Engineer: The target is a DUF1844 domain-containing protein from a Poribacteria bacterium: MDERKKGELPPVTFIGFVTTLANTAFAYMGGMEDTQTKKPVIDLNLARHTIDTLDMLKEKTKGNLTEDEERFLENVLFTLKMTFVRISTEQEKKEREDEDRGDIGHAHPKESTESA

The starting binder is a nanobody: QVQLVESGGGLVQAGGSLRLSCAASGSISNVFLMGWYRQAPGKQRELVATIFSNGSTDYADSVKGRFTISRDNAKNTVYLQMNSLKPEDTAVYYCRHIVTDGNKYYDYWGQGTQVTVSS

The predicted pose of the binder on its target:
Amino acid sequence: MDERKKGELPPVTFIGFVTTLANTAFAYMGGMEDTQTKKPVIDLNLARHTIDTLDMLKEKTKGNLTEDEERFLENVLFTLKMTFVRISTEQEKKEREDEDRGDIGHAHPKESTESA
Amino acid sequence: QVQLVESGGGLVQAGGSLRLSCAASGSISNVFLMGWYRQAPGKQRELVATIFSNGSTDYADSVKGRFTISRDNAKNTVYLQMNSLKPEDTAVYYCRHIVTDGNKYYDYWGQGTQVTVSS
């Protein structure tokens, strides 16, 4: 039971690569905190670019994925796109509220603690 | 195979709190996502909260600020702390784990636990 092969990297797999891209897109949609400002990092252009990369991979691999690979990629894309719409809508609402208010003041949201 | 077992559901008065737990039985390699979904009678199942392998979380708008998802990686267990419960939170709550192992993908669901919030 324990055969551990120290020093070896895990095998390169399609699911592993898709996982890396999905985590990157989530990070740009508020899934990571800026260590200096303590605010969520949101960069919707980079998030969209990463989601578009996954869409391109779906097209280029059509007909050449295992069932597991295909289902995982579809689940990831569905999840990312739903999150993107929700975050985009929240950002548009904030922009309209800031324009109406003349951009004052929002100090900070109620606070989050650092624990996760 | 892996089985997910939820616990912590029950009957509670509006304004109260419950904490759901979901433990995985068996050996799990890499967890990509753990999450909670719910289904009220006559409605479609909906996302409540998700926590991803990198620690990112996502919440449905209807529960933001009231519910907190967390996990214990050593035990492959995910939790949902539900505060300020409302009658519209009444539903069966399902745990989900998406697990990868090499180039394999597994989407596990629990059997569900009932949460009933009385007015």
């Amino acid at each position: 039971m324990d055969e551990r092969k120290k020093g070896e990297l895990p095998p390169v797999t399609f699911i592993g690569f898709v996982t890396t891209l999905a985590n990157t897109a989530f990070a740009y949609m508020g899934g990571m905190e800026d260590t200096q400002t303590k605010k969520p990092v949101i960069d919707l252009n980079l998030a969209r670019h990463t989601i578009d990369t996954l869409d391109m991979l779906k097209e280029k691999t059509k007909g050449n994925l295992t069932e597991d690979e295909e289902r995982f990629l579809e689940n990831v894309l569905f999840t990312l796109k739903m999150t993107f719409v929700r975050i985009s809508t929240e950002q548009e609402k904030k922009e309209r509220e800031d324009e109406d208010r003349g951009d004052i003041g929002h100090a900070h949201p109620k606070e989050s603690t650092e624990s996760a | 195979q892996v089985q997910l077992v939820e616990s912590g559901g029950g009957l509670v008065q509006a304004g109260g709190s419950l904490r759901l737990s979901c433990a995985a039985s068996g050996s799990i390699s890499n967890v990509f996502l753990m999450g909670w979904y719910r289904q009220a009678p006559g409605k479609q199942r909906e996302l409540v909260a998700t926590i991803f392998s990198n620690g990112s979380t996502d919440y449905a708008d209807s529960v933001k600020g009231r519910f907190t998802i967390s996990r214990d990686n050593a035990k492959n267990t995910v939790y949902l702390q539900m505060n300020s419960l409302k009658p519209e939170d009444t539903a069966v709550y399902y745990c989900r784990h998406i697990v990868t192992d090499g180039n394999k993908y597994y989407d596990y669901w629990g059997q569900g636990t009932q949460v009933t919030v009385s007015s």

How does it sit?

Analyst: It lies across a mostly helical surface. In CDR1, binder Phe32 rests against target Thr19, Ala22, Phe72 and Val76. CDR2 spans target Asn23, Phe26, Thr83 and Arg86, while CDR3 covers target Ile15, Arg71 and Phe72. These structures, and every effect on binding, come from computer predictions rather than measurements.

Engineer: The first round is V31I/D58E. Binder Val31 has no stable contact, while Asp58 hydrogen-bonds to target Thr83 and forms a salt bridge with Arg86. Is the variant expected to keep, gain or lose binding?

Analyst: Likely to keep it, so the starting design remains the running best. Binder Ile31 finds no partner either. Glu58, with the same charge on a longer side chain, keeps the bond to target Thr83 but lacks the salt bridge.

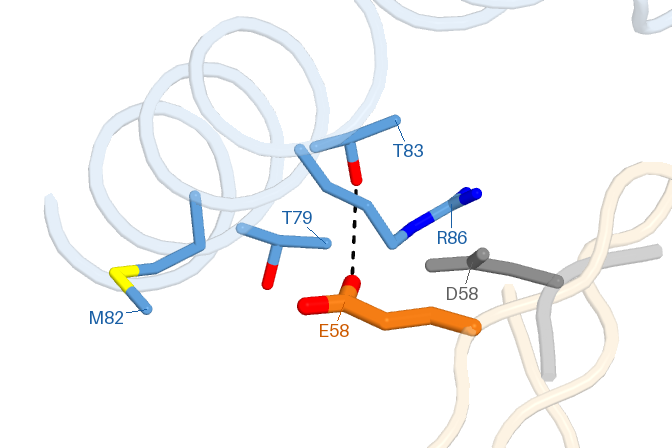
D58E is shown near target Thr83 and Arg86, with the old side chain gray, the new one orange and target residues blue. These views use one predicted model apiece and draw its polar contacts as dashes; the discussion ignores those that don't recur across predictions.

Engineer: In S56Q/K104A, binder Ser56 starts against target Gly31, and Lys104 grazes target Ile15 and Asp68. Is predicted binding better or worse than the running best?

Analyst: Neither; it looks about equal, and the swaps are dropped. The binder adopts a different pose, with its Gln56 against target Thr79 and its Ala104 against target Pro10. It may simply trade one set of contacts for a comparable one.

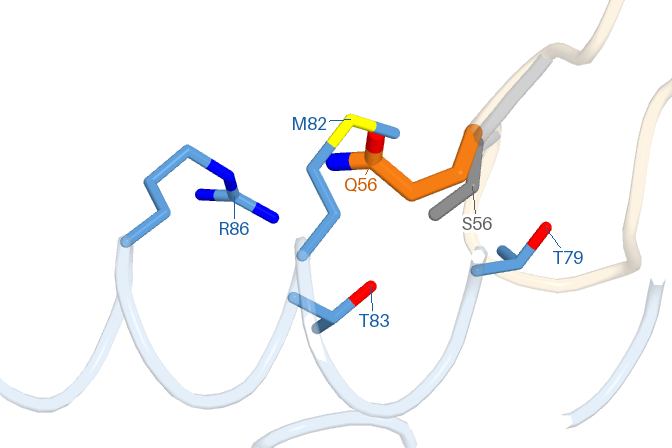
S56Q is shown near target Thr79, Met82, Thr83 and Arg86, with the old binder laid onto the new pose.

Engineer: F52L/R96L changes binder Phe52, which leans on target Phe26 and Thr79, and binder Arg96, which brushes target Asn75. Does it sacrifice predicted strength?

Analyst: Yes, it does, and the starting design stays. The variant has no reliable placement on the target, so its contacts cannot be read. Losing either the aromatic ring or the charge could be responsible.

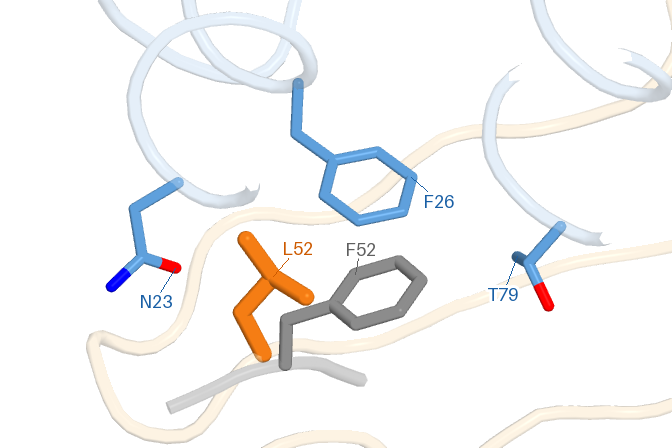
F52L is shown with target Asn23, Phe26 and Thr79.

Engineer: Next is S53D/D58L/Y105F. Binder Ser53 hydrogen-bonds to target Asn23, binder Asp58 holds target Thr83 and Arg86, and binder Tyr105 lies against target Asp68, Arg71 and Phe72. What is expected of binding?

Analyst: A large loss, so nothing carries forward. No dependable pose emerges. Leucine cannot form a salt bridge, phenylalanine lacks tyrosine's hydroxyl, and aspartate brings a charge to a neutral contact. Any of these might hurt.

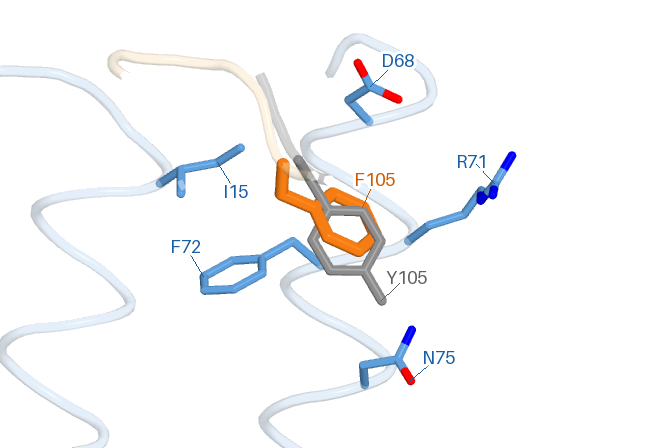
Y105F is shown with target Asp68, Arg71 and Phe72.

Engineer: F32W/L33E alters CDR1, where Phe32 touches target Thr19, Ala22, Phe72 and Val76, and binder Leu33 has no lasting contact. Does modelled binding come out better or worse?

Analyst: Better, and this becomes the running best. Binder Trp32 keeps those contacts, reaches target Phe26 and hydrogen-bonds to target Asn23, while binder Glu33 has no steady partner. Binder Thr57 gains a backbone bond with target Gly31, though binder Phe52 leaves target Thr79 and binder Tyr105 leaves target Asp68. The larger indole plausibly fills this patch more fully, but the swaps are not separated.

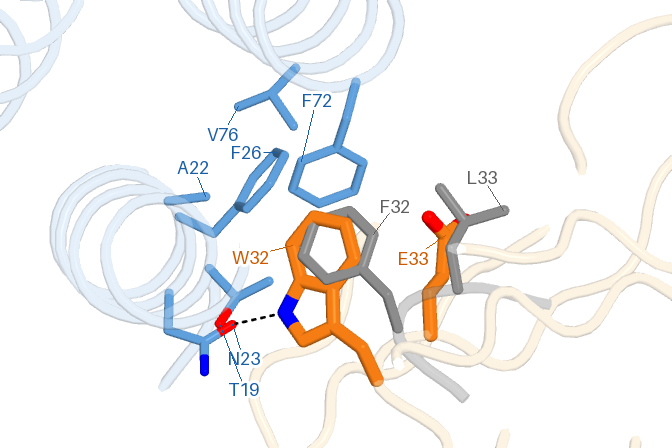
F32W/L33E is shown with target Thr19, Ala22, Asn23, Phe26, Phe72 and Val76.

Engineer: Now F52V/D58E/D107E. Binder Phe52 touches target Phe26, binder Asp58 pairs with target Arg86, and binder Asp107 has no regular partner. Is predicted strength sacrificed?

Analyst: No, it improves, and all three swaps join the running best. The pose shifts. Binder Val52 still meets target Phe26, and binder Glu107 forms a salt bridge with target Arg71. Binder Glu58 lies along target Met82, Thr83 and Arg86, keeping the salt bridge and bonding to Thr83's side chain and backbone.

Binder Glu33 now bonds to target Thr79, binder Leu47 meets target Met82, and binder Asn54 moves its packing from target Asn23 to Phe26. Binder Trp32 loses its hydrogen bond, and binder Ser56 leaves target Gly31. Since D58E brings no gain in the first round, glutamate's extra reach may pay only in this setting.

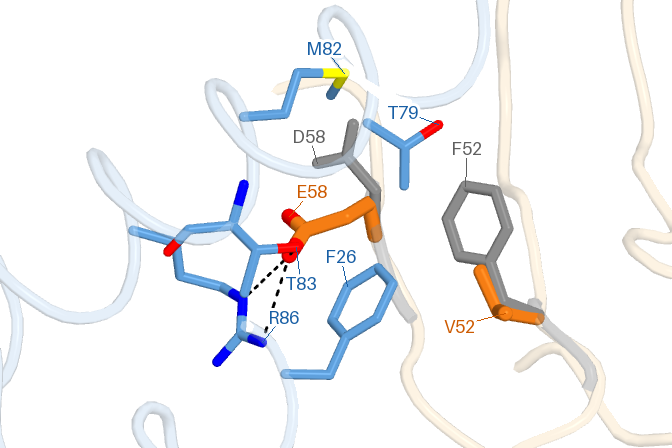
F52V/D58E is shown near target Phe26, Met82, Thr83 and Arg86, with the old binder laid onto the new pose.

Engineer: V52L/E58Q/R96Q changes that valine beside target Phe26, that glutamate along target Met82, Thr83 and Arg86, and the arginine skimming target Asn75. Is binding expected to hold, rise or fall?

Analyst: Likely to fall sharply, so the running best stands. Binder Leu52 still meets target Phe26, but binder Gln58 only grazes target Thr79, Met82 and Thr83, and binder Gln96 has no stable contact. Binder Glu33, Leu47 and Ile98 also lose contacts. Glutamine has nearly glutamate's shape without its charge, making the missing salt bridge a reasonable suspect.

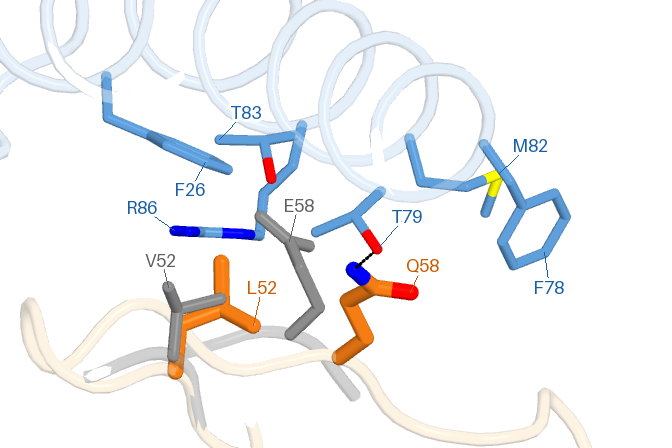
V52L/E58Q is shown with target Phe26, Thr79, Met82, Thr83 and Arg86.

Engineer: For T57V/Y105N, binder Thr57 has a backbone hydrogen bond with target Arg86, and binder Tyr105 rests on target Asp68, Arg71 and Phe72. Is the prediction better or worse?

Analyst: Far worse, and both swaps are discarded. The pose is too uncertain to give contacts. Asparagine probably cannot cover the surface that tyrosine's ring does, although T57V may contribute.

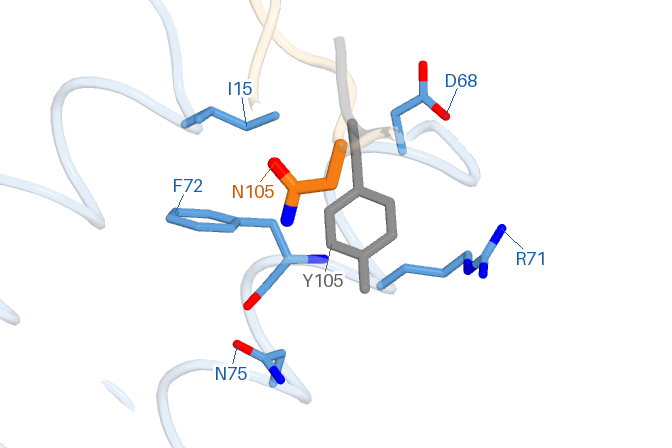
Y105N is shown near target Asp68, Arg71 and Phe72, with the variant laid onto the earlier design's pose.

Engineer: W32F/E107D restores two starting residues. Binder Trp32 touches target Thr19, Ala22, Asn23, Phe26, Phe72 and Val76, and binder Glu107 pairs with target Arg71. Does this cost predicted strength?

Analyst: Yes, a great deal, so the running best is unchanged. Binder Phe32 reaches only target Ala22, Phe72 and Val76, and binder Asp107 makes no salt bridge. Both replacements keep the general chemistry but are smaller, which suggests that reach matters.

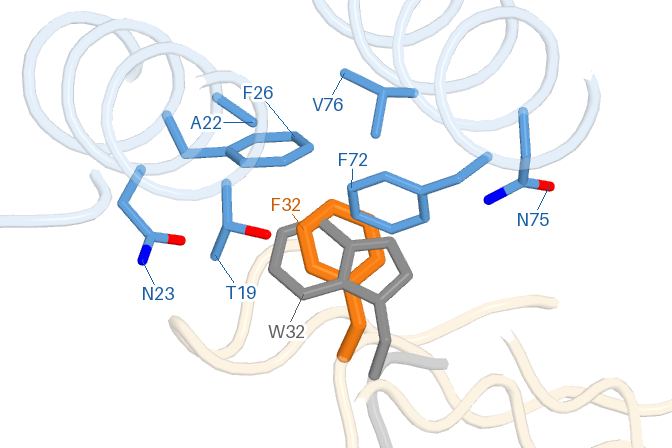
W32F is shown with target Thr19, Ala22, Asn23, Phe26, Phe72 and Val76.

Engineer: W32F/V52T/E107D repeats those swaps and also changes binder Val52, which sits against target Phe26. Is it expected to keep, gain or lose binding?

Analyst: Likely to lose it, and it is set aside. Binder Phe32 touches target Thr19, Ala22, Phe72 and Val76, and binder Asp107 again lacks the bridge. Binder Thr52 keeps contact with target Phe26, while binder Asn54 loses it. Shorter reach may again be the cause, though the contacts do not clearly explain the milder drop.

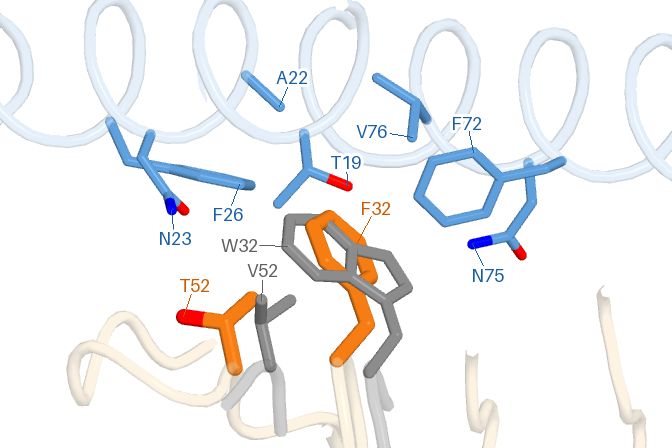
W32F/V52T is shown with target Thr19, Ala22, Phe26, Phe72 and Val76.

Engineer: In V52L/N54D, both binder residues start against target Phe26, and the asparagine also hydrogen-bonds to target Asn23. Is computed binding better or worse?

Analyst: Worse, so neither is kept. Binder Leu52 retains its contact, but Asp54 loses the bond and only brushes target Phe26. Binder Ser56 leaves that ring, and binder Glu58 loses its bond to target Thr83's backbone. A charge may sit poorly beside the aromatic ring, or leucine may displace its neighbours.

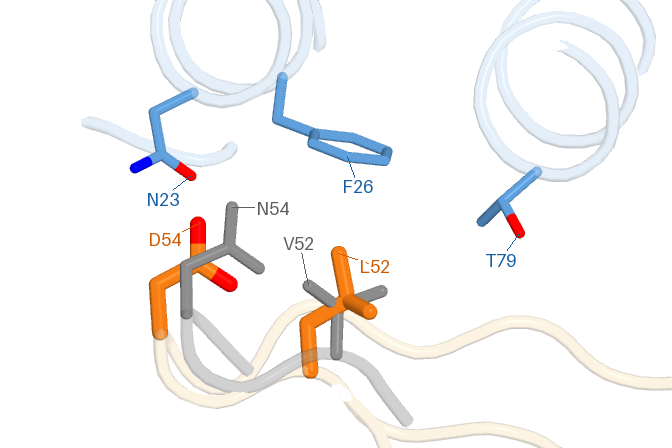
V52L/N54D is shown with target Asn23, Phe26 and Thr79.

Engineer: Y59R/Y105E replaces binder Tyr59, lightly touching target Met82, and binder Tyr105, lying on target Asp68, Arg71 and Phe72. Does it give up predicted strength?

Analyst: Yes, heavily, and the running best stays. No trustworthy pose appears. Glutamate removes the ring and could repel target Asp68, but the new arginine cannot be ruled out.

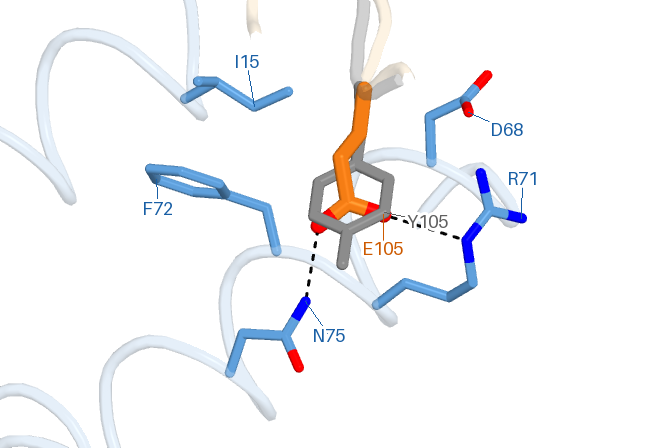
Y105E is shown with target Asp68, Arg71 and Phe72.

Engineer: With S56D/Y59F, binder Ser56 starts against target Phe26, and binder Tyr59 grazes target Met82. Is binding expected to hold, rise or fall?

Analyst: Likely to hold, which leaves the running best in place. Both new residues keep the old contacts, and binder Arg96 gains a hydrogen bond to target Asn75. The hydroxyl of binder Tyr59 seems dispensable.

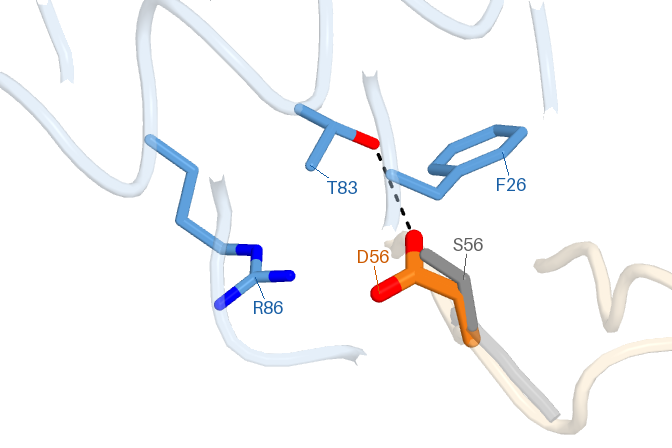
S56D is shown with target Phe26, Thr83 and Arg86.

Engineer: V31I/S56I changes binder Val31, still without a steady partner, and the same serine beside target Phe26. Is modelled binding better or worse?

Analyst: Better, making this the running best. Binder Ile56 touches both target Phe26 and Gly31, although binder Glu58 loses its bond to target Thr83's backbone. Binder Ile31 makes no stable contact, so added nonpolar packing at position 56 is the likelier explanation, though it is not isolated.

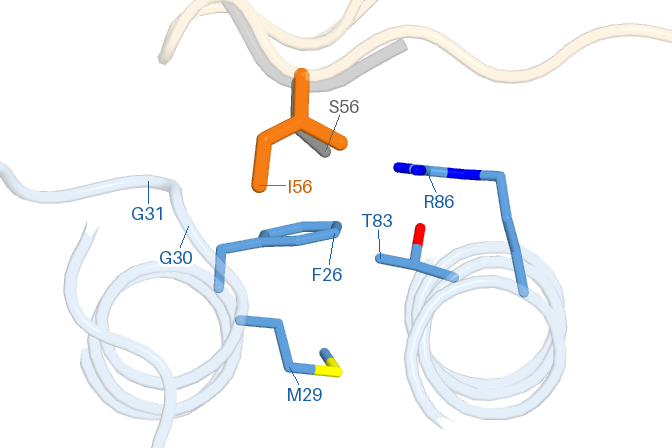
S56I is shown with target Phe26, Met29, Gly30 and Gly31.

Engineer: Next is E58W/K104N. Binder Glu58 lies on target Met82, bonds to Thr83 and pairs with Arg86, while binder Lys104 skims target Ile15 and Asp68. Is predicted strength sacrificed?

Analyst: Yes, by a wide margin, and the swaps are dropped. Binder Trp58 retains only target Met82, while binder Asn104 makes the same faint contacts as lysine. Bulk apparently cannot replace glutamate's hydrogen bond and charge pairing.

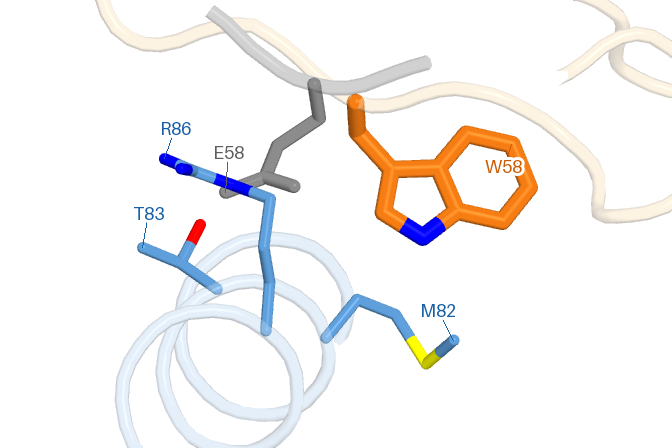
E58W is shown with target Met82, Thr83 and Arg86.

Engineer: In V52M/G102L/Y105K, binder Val52 meets target Phe26, and binder Gly102 brushes target Thr13 and Ile15. Binder Tyr105 covers target Asp68, Arg71 and Phe72, with a backbone bond to Asp68. What is expected of binding?

Analyst: A large loss, so the running best stands. The variant cannot be placed with confidence. Removing the tyrosine ring may be the cause, but replacing glycine could also strain the loop, and methionine could crowd CDR2.

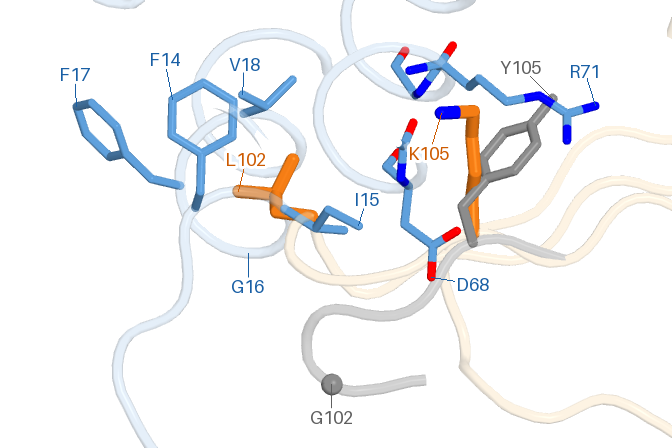
G102L/Y105K is shown near target Ile15, Asp68, Arg71 and Phe72, with the variant laid onto the earlier design's pose.

Engineer: Which design is best overall?

Analyst: The one carrying V31I/F32W/L33E/F52V/S56I/D58E/D107E, which has a confidently modelled interface and is predicted to bind far better than the start: QVQLVESGGGLVQAGGSLRLSCAASGSISNIWEMGWYRQAPGKQRELVATIVSNGITEYADSVKGRFTISRDNAKNTVYLQMNSLKPEDTAVYYCRHIVTDGNKYYEYWGQGTQVTVSS

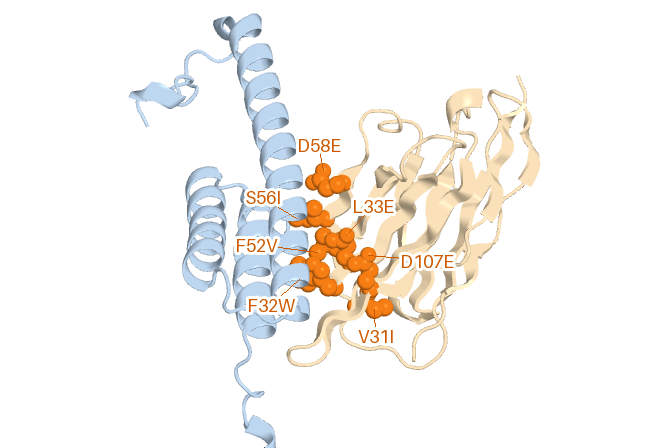
The final complex is shown with the target pale blue, the binder pale orange and side chains that differ from the start as orange spheres.

Engineer: What does this target want from a binder?

Analyst: The predictions favor a nonpolar centre flanked by salt bridges. Binder Trp32 supplies a broad aromatic surface, while binder Val52, Asn54 and Ile56 gather around target Phe26. Long acidic side chains at binder positions 58 and 107 reach target Arg86 and Arg71, and binder Glu33 bonds to target Thr79. In CDR3, Tyr105 covers target Asp68, Arg71 and Phe72. Binder Asn103, never varied, bonds to target Glu69 and the backbone of Phe14 and Ile15.

They disfavor removing the charge at binder position 58, shrinking 32 and 107 together, and replacing Tyr105, even with phenylalanine. Variants with leucine, methionine or threonine at 52, or aspartate at 54, also fare worse. Each of those swaps comes with others, so the recurring patterns are firmer guides than any single round.